# Redesigning a nanobody against a thioredoxin-like domain

A helical glutamate stands out in this site, because the starting nanobody meets it with three side chains at once: a phenylalanine, a leucine and a lysine. The target is a thioredoxin-like fold domain-containing protein from a hydrothermal vent metagenome.

Target: MRVNIQLILGKQTTQSQATQNIWQSTCDDMALSLQVASTENEDGQLLVETLALRTLPALVVDSRVIAVGHPDKISATKILQSLKEKN

Starting nanobody: QVQLVETGGGLVQAGGSLRLSCAASGRTDGIYVMAWFRQAPGTEREFVALIFWDGDTKYADSVKGRFVISRDNDKNMAYLQMNSLKSEDTAIYYCGALQQPRDSGTGYVKINIYWGQGTQVTVSS

This is the structural model for those sequences.
């Protein structure tokens, strides 16, 4: 099955960059591709409205919110591993 | 590649109506959302309305009851009927689209996002 993994960020901050780095590293470890957008531009704003996102940053897999906030690497890894195993 | 072109903007009196159109051309299969955003001078671009392929809609609170979004999937068109216009509606209106294209050959689906160049709507009192 095809999968789309998106990280939607709010305002760019040091914390949001660290969260992006964690998700990117986690996706890289699992040979998954990550698409990133930010509400600082219109792309992220459209995605927020389309997906009805309430909390950012948000990790979205196939239009479902899988995680929000700022997980550490261990938590991010568990989240993506759990998702792959169920599919 | 998809190109979006907005038409129908212009000058209109407060209380009047205006209909915006957005035409999508190019490789348009898989466009599942079309949307309108707007930007007034000195403000951030803001959401106005969106419509899904199946006809479901969403509106910003500021335009509910006055604006109606619709689409023609066969023509790859989206429309924004704007009624009871107010001076606060003065802005450049941008059409946007989300596309989930066919498999790229890598085994996953990338969501593509496109924007038009905008059309000016000016509401005079």

All structures and outcomes here are computed rather than measured, with each change judged by how a predictive model rates the interface. Numbering runs sequentially along each chain and follows no antibody scheme.

That glutamate is target Glu49, held by binder Phe47, Leu50 and Lys58. Its helix also presents Glu42, Asp43, Gln45, Leu46, Leu47 and Thr50 to the binder's framework, CDR2 and CDR3. The rest of the site is a strand-and-loop patch, including target Arg2, Val3, Asn4, Ser33 and Gln35, along which CDR3 runs. Each trial mutates the parent, meaning the best design so far.

## Trial 1: F52L, D103P, K110S

Predicted affinity falls, and the parent stays. In CDR2, Phe52 rests on target Thr50, a contact the smaller leucine does not hold. In CDR3, proline gives up Asp103's contact with target Arg2, while Ser110 only grazes target Asn4 and Gln35, as lysine does. Binder Leu98 and Val109 also lose packing, so the cost may be spread across both patches.

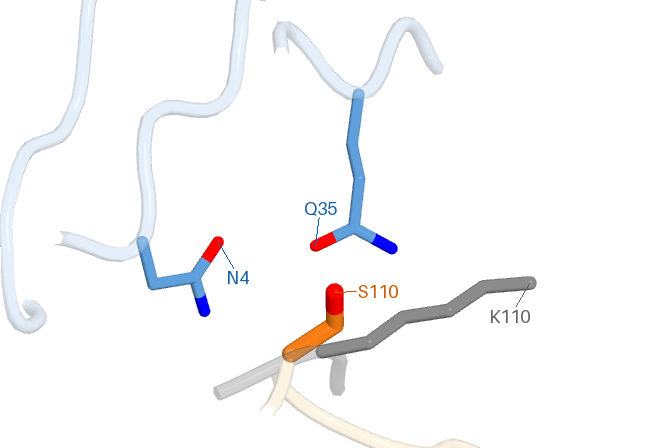
K110S beside target Asn4 and Gln35, with the old side chain gray, the new one orange and target residues blue. Here and below, any dashes link polar atoms that lie close in one sampled model; the description keeps to bonds found in a majority of the models.

## Trial 2: V33Y, D103N, V109I

Predicted affinity falls sharply, and no reliable pose emerges. In the parent, CDR1's Val33 brushes target Thr50, while Asp103 and Val109 lie against target Arg2. The mutations add bulk near the helix, remove a charge complementary to the arginine and enlarge a branched side chain. Their effects cannot be separated, and none is kept.

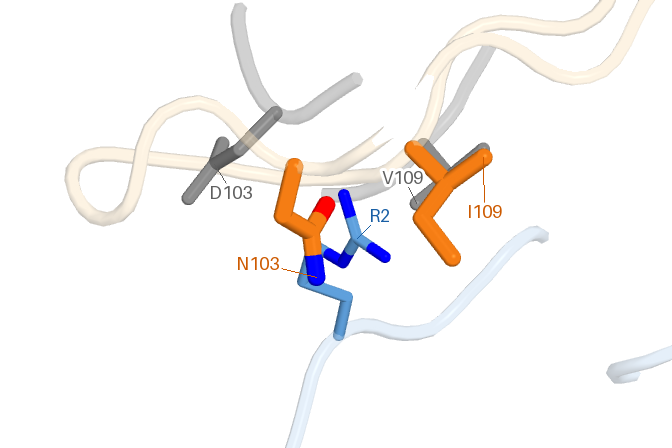
V109I and D103N near target Arg2, with the variant laid onto the parent's pose.

## Trial 3: L50E, L98Q, Y108F

This set brings a large fall in predicted affinity and leaves the binding mode unresolved. Glu50 would put a negative charge where leucine meets target Glu49. Gln98 makes a polar residue of the leucine covering target Leu46, Leu47 and Thr50. Either seems more disruptive than removing the hydroxyl of Tyr108, which lies on target Val3 and Ser33.

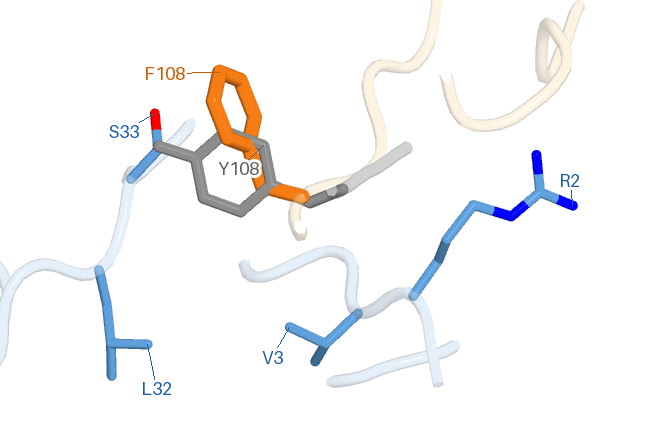
Y108F near target Arg2, Val3, Leu32 and Ser33, with the variant laid onto the parent's pose.

## Trial 4: L50P, F52Y, R102S, K110I

Predicted affinity falls steeply, and the variant cannot be placed with confidence. Leu50 and Phe52 normally cover target Glu49 and Thr50, whereas Arg102 and Lys110 touch the target little if at all. Proline lacks a backbone NH and could distort the strand leading into CDR2, making it a plausible but unproven cause.

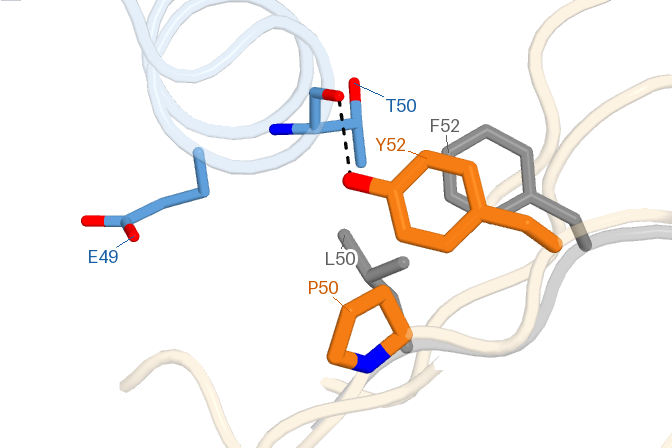
F52Y and L50P beside target Glu49 and Thr50.

## Trial 5: A35P, D103K, I111G, I113D

The result is a large fall in predicted affinity, without a dependable pose. Asp113 puts an acid where isoleucine contacts target Asp43 and Leu47, and Lys103 brings a like charge toward target Arg2. Gly111 removes the side chain lying on target Asn4, and proline replaces Ala35, which skims target Leu46. Charge repulsion and backbone disruption may both contribute.

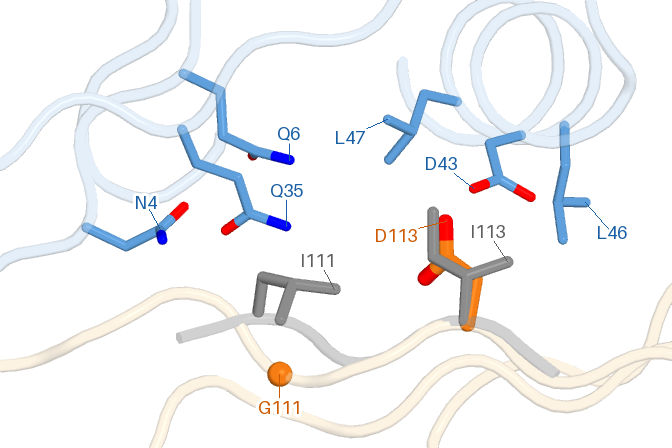
I113D and I111G near target Asn4, Gln35, Asp43 and Leu47, with the variant laid onto the parent's pose.

## Trial 6: F52R, V109L, K110R

Predicted affinity rises, and this variant becomes the parent. Arg52 exchanges phenylalanine's packing on target Thr50 for a hydrogen bond to that residue's backbone. Leu109 keeps the backbone bond to target Asn4 and extends its packing from Arg2 to Val3 and Asn4. Arg110 settles against target Gln35, which lysine only grazes.

Binder Pro101 and Ile111 also gain contacts, with target Asn4 and Gln6 respectively. Longer side chains appear to suit the strand patch, though the three mutations share the credit.

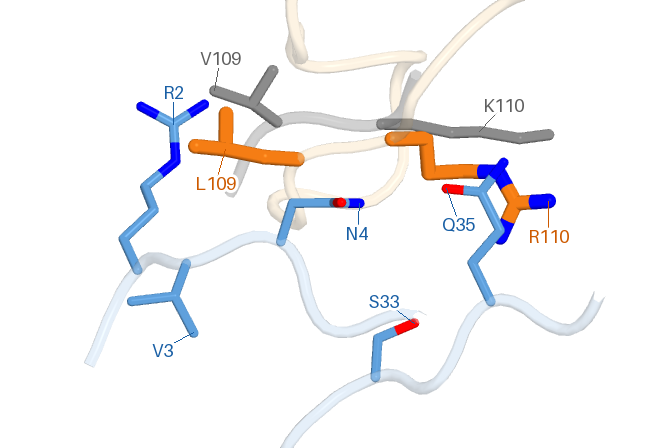
V109L and K110R against target Arg2, Val3, Asn4 and Gln35.

## Trial 7: Y32N, R52F, Y108R, R110I

These mutations lower predicted affinity and are dropped. Phe52 returns to packing on target Thr50 without the hydrogen bond, and Ile110 loses the hold on target Gln35. Arg108 finds no stable partner, whereas tyrosine bonds to the backbone of target Ala31 and covers Leu32 and Ser33. Asn32 loses just a faint touch on target Ser63, so the other three are likelier causes.

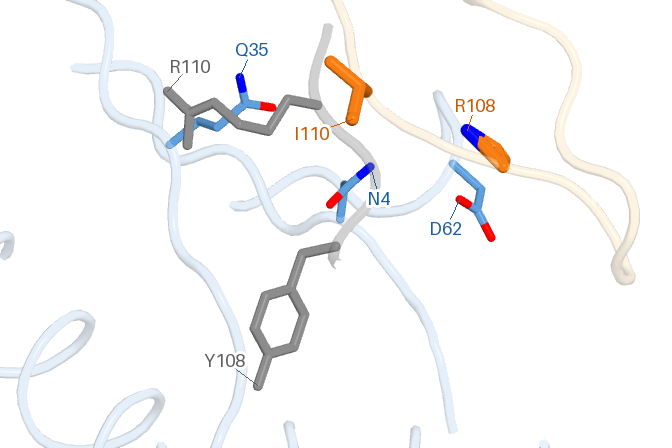
Y108R and R110I near target Asn4, Gln35 and Asp62, with the parent laid onto the variant's pose.

## Trial 8: L50M, G107R, R110W

Predicted affinity falls heavily, and no trustworthy pose remains. Methionine replaces the leucine on target Glu49, and a rigid indole replaces the arginine on target Gln35. Gly107, whose backbone bonds to target Arg2, acquires a positive side chain beside that positive residue. Any of these could upset the fit.

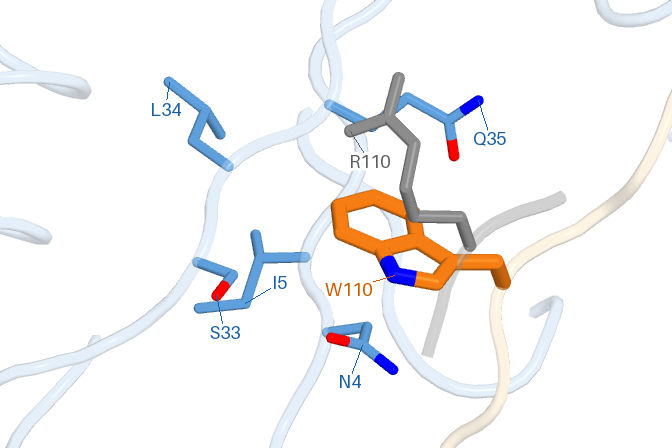
R110W near target Asn4, Ser33 and Gln35.

## Trial 9: L98Y, Q100M, Y108Q, I111A

Predicted affinity rises, so all four CDR3 mutations are carried forward. The parent's Leu98 packs only on target Leu47. Tyrosine covers both Leu47 and Thr50 and hydrogen-bonds to target Gln6 and Ser63, linking the helix to the strand patch. Ala111 gives up packing on target Asn4 and Gln6 but retains the backbone bond to Gln35, perhaps leaving room for the tyrosine.

Gln108 trades tyrosine's broader contacts for a hydrogen bond and packing at target Ser33. Met100 brushes target Ser63, where glutamine has no steady contact. The gain comes even though binder Arg45 loses its salt bridge to target Glu42.

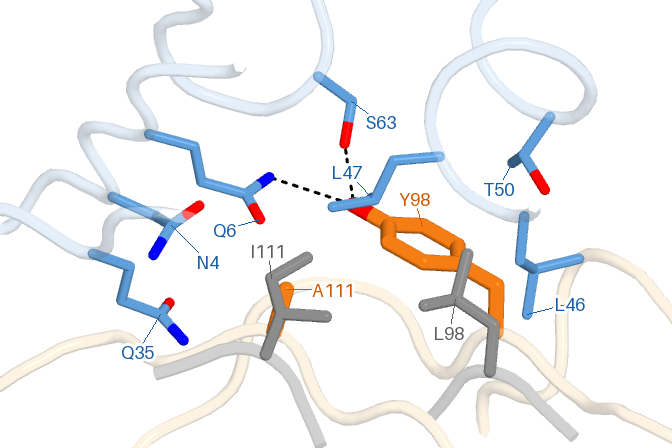
L98Y and I111A among target Gln6, Gln35, Leu47, Thr50 and Ser63.

## Trial 10: Y32L, R52L, P101L, R110Y

A fall in predicted affinity leaves the parent in place. Leu52 cannot make arginine's hydrogen bond to target Thr50, and Tyr110 no longer packs on target Gln35. Leu101 drops proline's contact with target Asn4, though binder Met100 picks it up, and Leu32 loses a marginal touch on Thr50. Removing the two arginines is the likeliest cost.

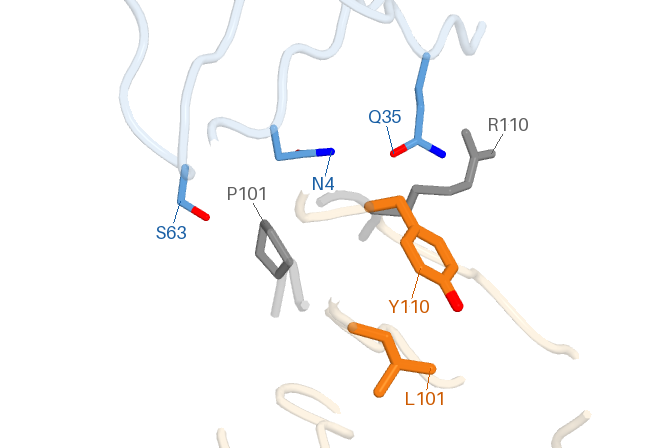
R110Y and P101L near target Asn4, Gln35 and Ser63.

## Trial 11: Y32L, A97R, Y98S, D103R

Predicted affinity falls sharply, and the pose shifts. Ser98 bonds to target Thr50 but loses tyrosine's reach to Gln6, Ser63 and Leu47. Arg103 breaks the parent's salt bridge with target Arg2. Leu32 now packs on Thr50, while Arg97, like alanine, only skims target Leu46. Framework Phe37 and Phe47 come off target Leu46 and Glu49, suggesting that the helix is seated less well.

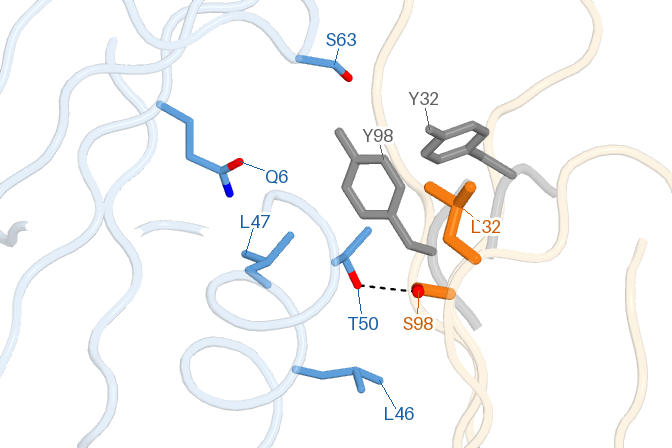
Y98S and Y32L near target Gln6, Leu47, Thr50 and Ser63.

## Trial 12: V33I, P101V, R110T, I113L

Here predicted affinity falls, and the parent is retained. Ile33 and Leu113 preserve their predecessors' helix contacts, with target Thr50 and with Asp43, Leu46 and Leu47 respectively. The visible losses lie on the strand patch: Val101 leaves target Asn4, the short Thr110 scarcely reaches Gln35, and binder Leu109 comes off target Arg2 and Val3. New CDR3 hydrogen bonds to Arg2 apparently do not compensate.

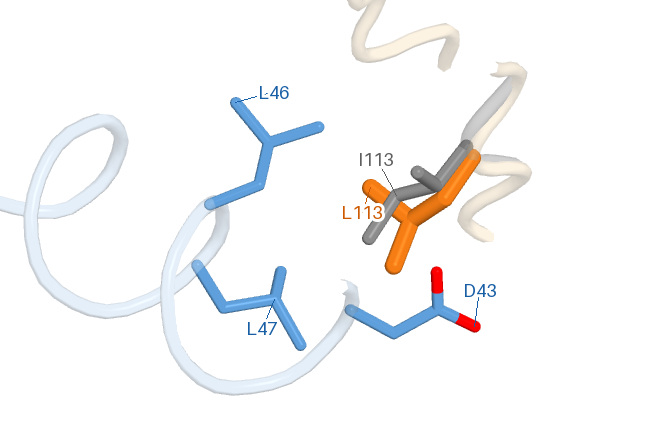
I113L against target Asp43, Leu46 and Leu47.

## Trial 13: L50H, Y98L, A111T

This combination produces a large fall in predicted affinity. His50 hardly meets target Glu49, on which leucine packs. Leu98 retains target Thr50 but loses Leu47 and both of tyrosine's hydrogen bonds. Thr111 keeps the backbone bond to target Gln35 and adds a bond to Asn4, which seems too little to offset a weaker grip on the helix.

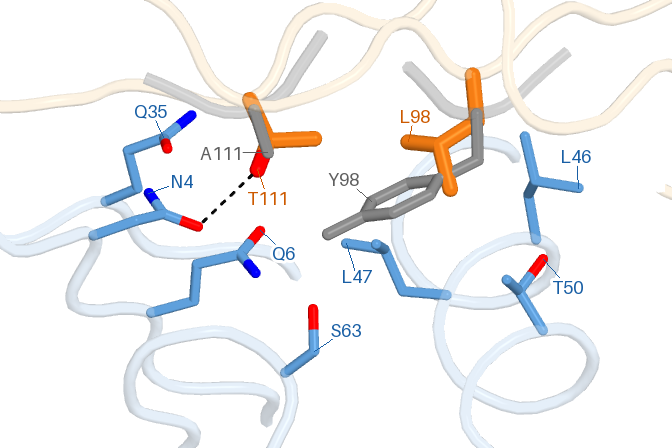
Y98L and A111T among target Asn4, Gln6, Gln35, Leu47 and Thr50.

## Trial 14: R52Y, Y98N, G107L

Predicted affinity falls a long way. Tyr52 preserves the hydrogen bond to target Thr50's backbone, and Leu107 gains packing and a backbone bond at target Arg2, although binder Leu109 loses packing there. Asn98 only grazes the helix and bonds to neither target Gln6 nor Ser63. A short polar side chain appears unable to stand in for the tyrosine.

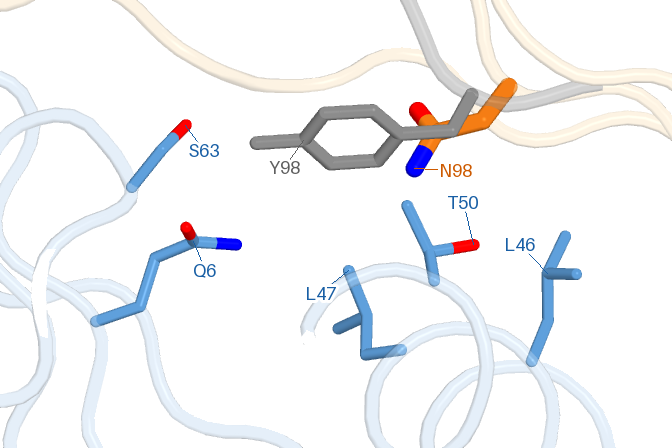
Y98N near target Gln6, Leu46, Leu47, Thr50 and Ser63.

## Trial 15: W53R, P101L, R102L

Predicted affinity rises, giving a new parent. Leu102 packs on target Arg2, where arginine has no steady contact, plausibly easing charge repulsion as well. Leu101 leaves target Asn4, and binder Met100 takes over. Since P101L also appears in trial 10, it does not ensure a gain. Position 53 in CDR2 has no steady contact before or after, so contacts do not explain its role.

Binder Gln108 adds a bond to target Val3's backbone and packs on Leu32. The gain survives the loss of Asp103's salt bridge to target Arg2 and Tyr98's bond to target Ser63.

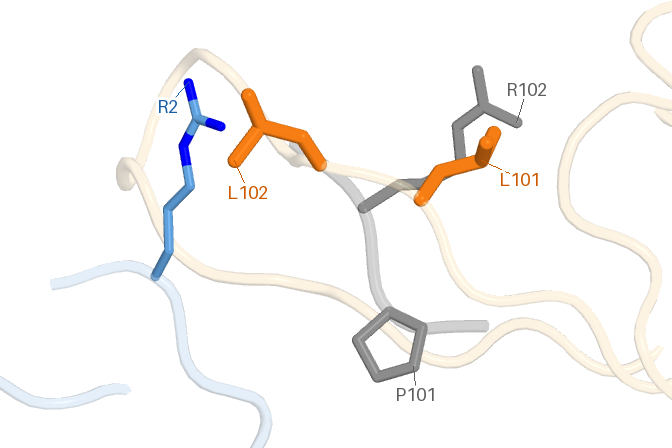
P101L and R102L near target Arg2, with the previous parent laid onto the new pose.

## Trial 16: L50F, Y98S, R110P

Predicted affinity falls steeply as the binder shifts position. Phe50 touches target Leu46 as well as Glu49, and Pro110 swaps target Gln35 for Asn4. Ser98 bonds to target Thr50 but gives up Gln6 and Leu47. Framework Phe37 and Phe47 lose the same contacts as in trial 11, which points to Y98S, the mutation both trials share.

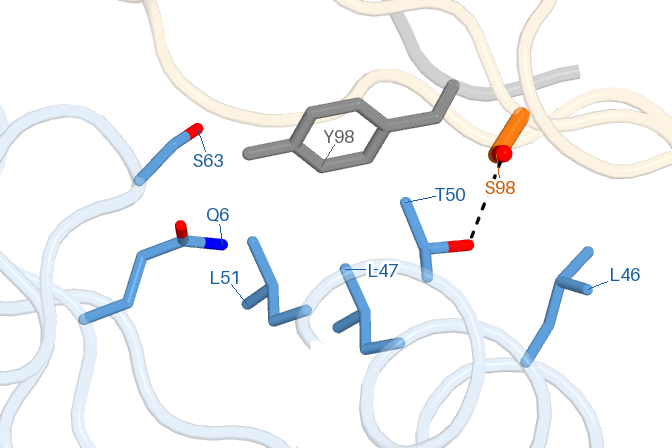
Y98S near target Gln6, Leu47, Thr50 and Ser63.

## Trial 17: Y98W, L102F, G107Y, L109F

These aromatic replacements lower predicted affinity, and the parent stands. Trp98 covers target Leu47 and Thr50 and reaches Leu51, but lacks the hydrogen bond to Gln6. Phe102 and Phe109 reproduce the leucines' contacts, while Tyr107 adds packing on target Met1 and Arg2. Binder Gln108 loses its bond to target Val3. The extra bulk may be worth less than the lost bonds, although new ones form elsewhere.

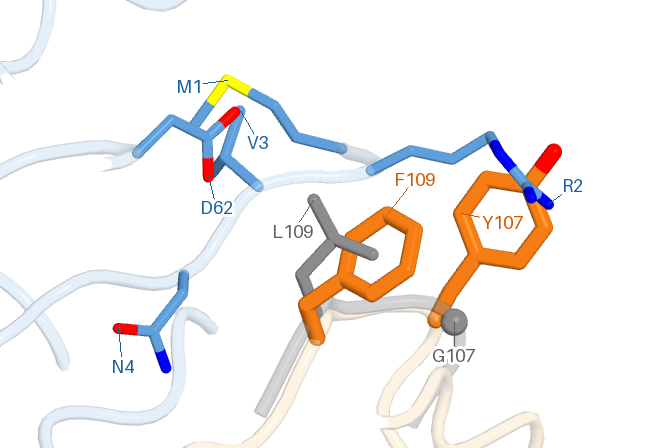
L109F and G107Y beside target Met1, Arg2, Val3 and Asn4.

## The resulting design

The best design overall comes from trial 15: QVQLVETGGGLVQAGGSLRLSCAASGRTDGIYVMAWFRQAPGTEREFVALIRRDGDTKYADSVKGRFVISRDNDKNMAYLQMNSLKSEDTAIYYCGAYQMLLDSGTGQLRANIYWGQGTQVTVSS

It carries F52R, W53R, L98Y, Q100M, P101L, R102L, Y108Q, V109L, K110R and I111A. Its predicted affinity is far above that of the starting nanobody, and its interface is modelled with confidence.

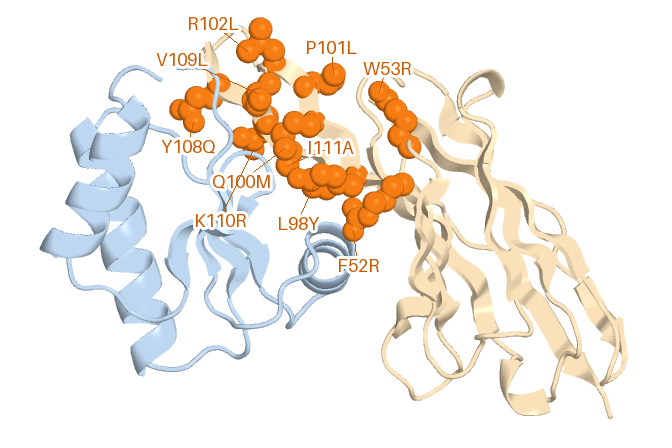
The whole final complex, with the target pale blue, the binder pale orange and side chains that differ from the start as orange spheres.

## What this target wants

Every trial combines mutations, so single-position preferences are inferences. On the target helix, the predictions favor a largely hydrophobic cover from binder Val33, Phe37, Phe47, Leu50, Ile113 and Trp115. Binder Lys58 pairs with target Glu49, and Arg52 bonds to the backbone of target Thr50. The clearest preference is for tyrosine at binder position 98, where one side chain covers target Leu47 and Thr50 and bonds to Gln6.

Along the strand patch, they favor CDR3 backbone bonds from Leu109 to target Val3 and Asn4, and from Ala111 to target Gln35. Side chains complete the fit, with Met100 on target Asn4, Leu102 and Leu109 on Arg2, Gln108 at Ser33 and Arg110 on Gln35.

The predictions argue against small residues at binder position 98, like charges facing target Arg2, Asp43 or Glu49, and replacing Leu50 or Arg110, since every variant that does so fares worse. They favor keeping both patches engaged over adding bulk to either one.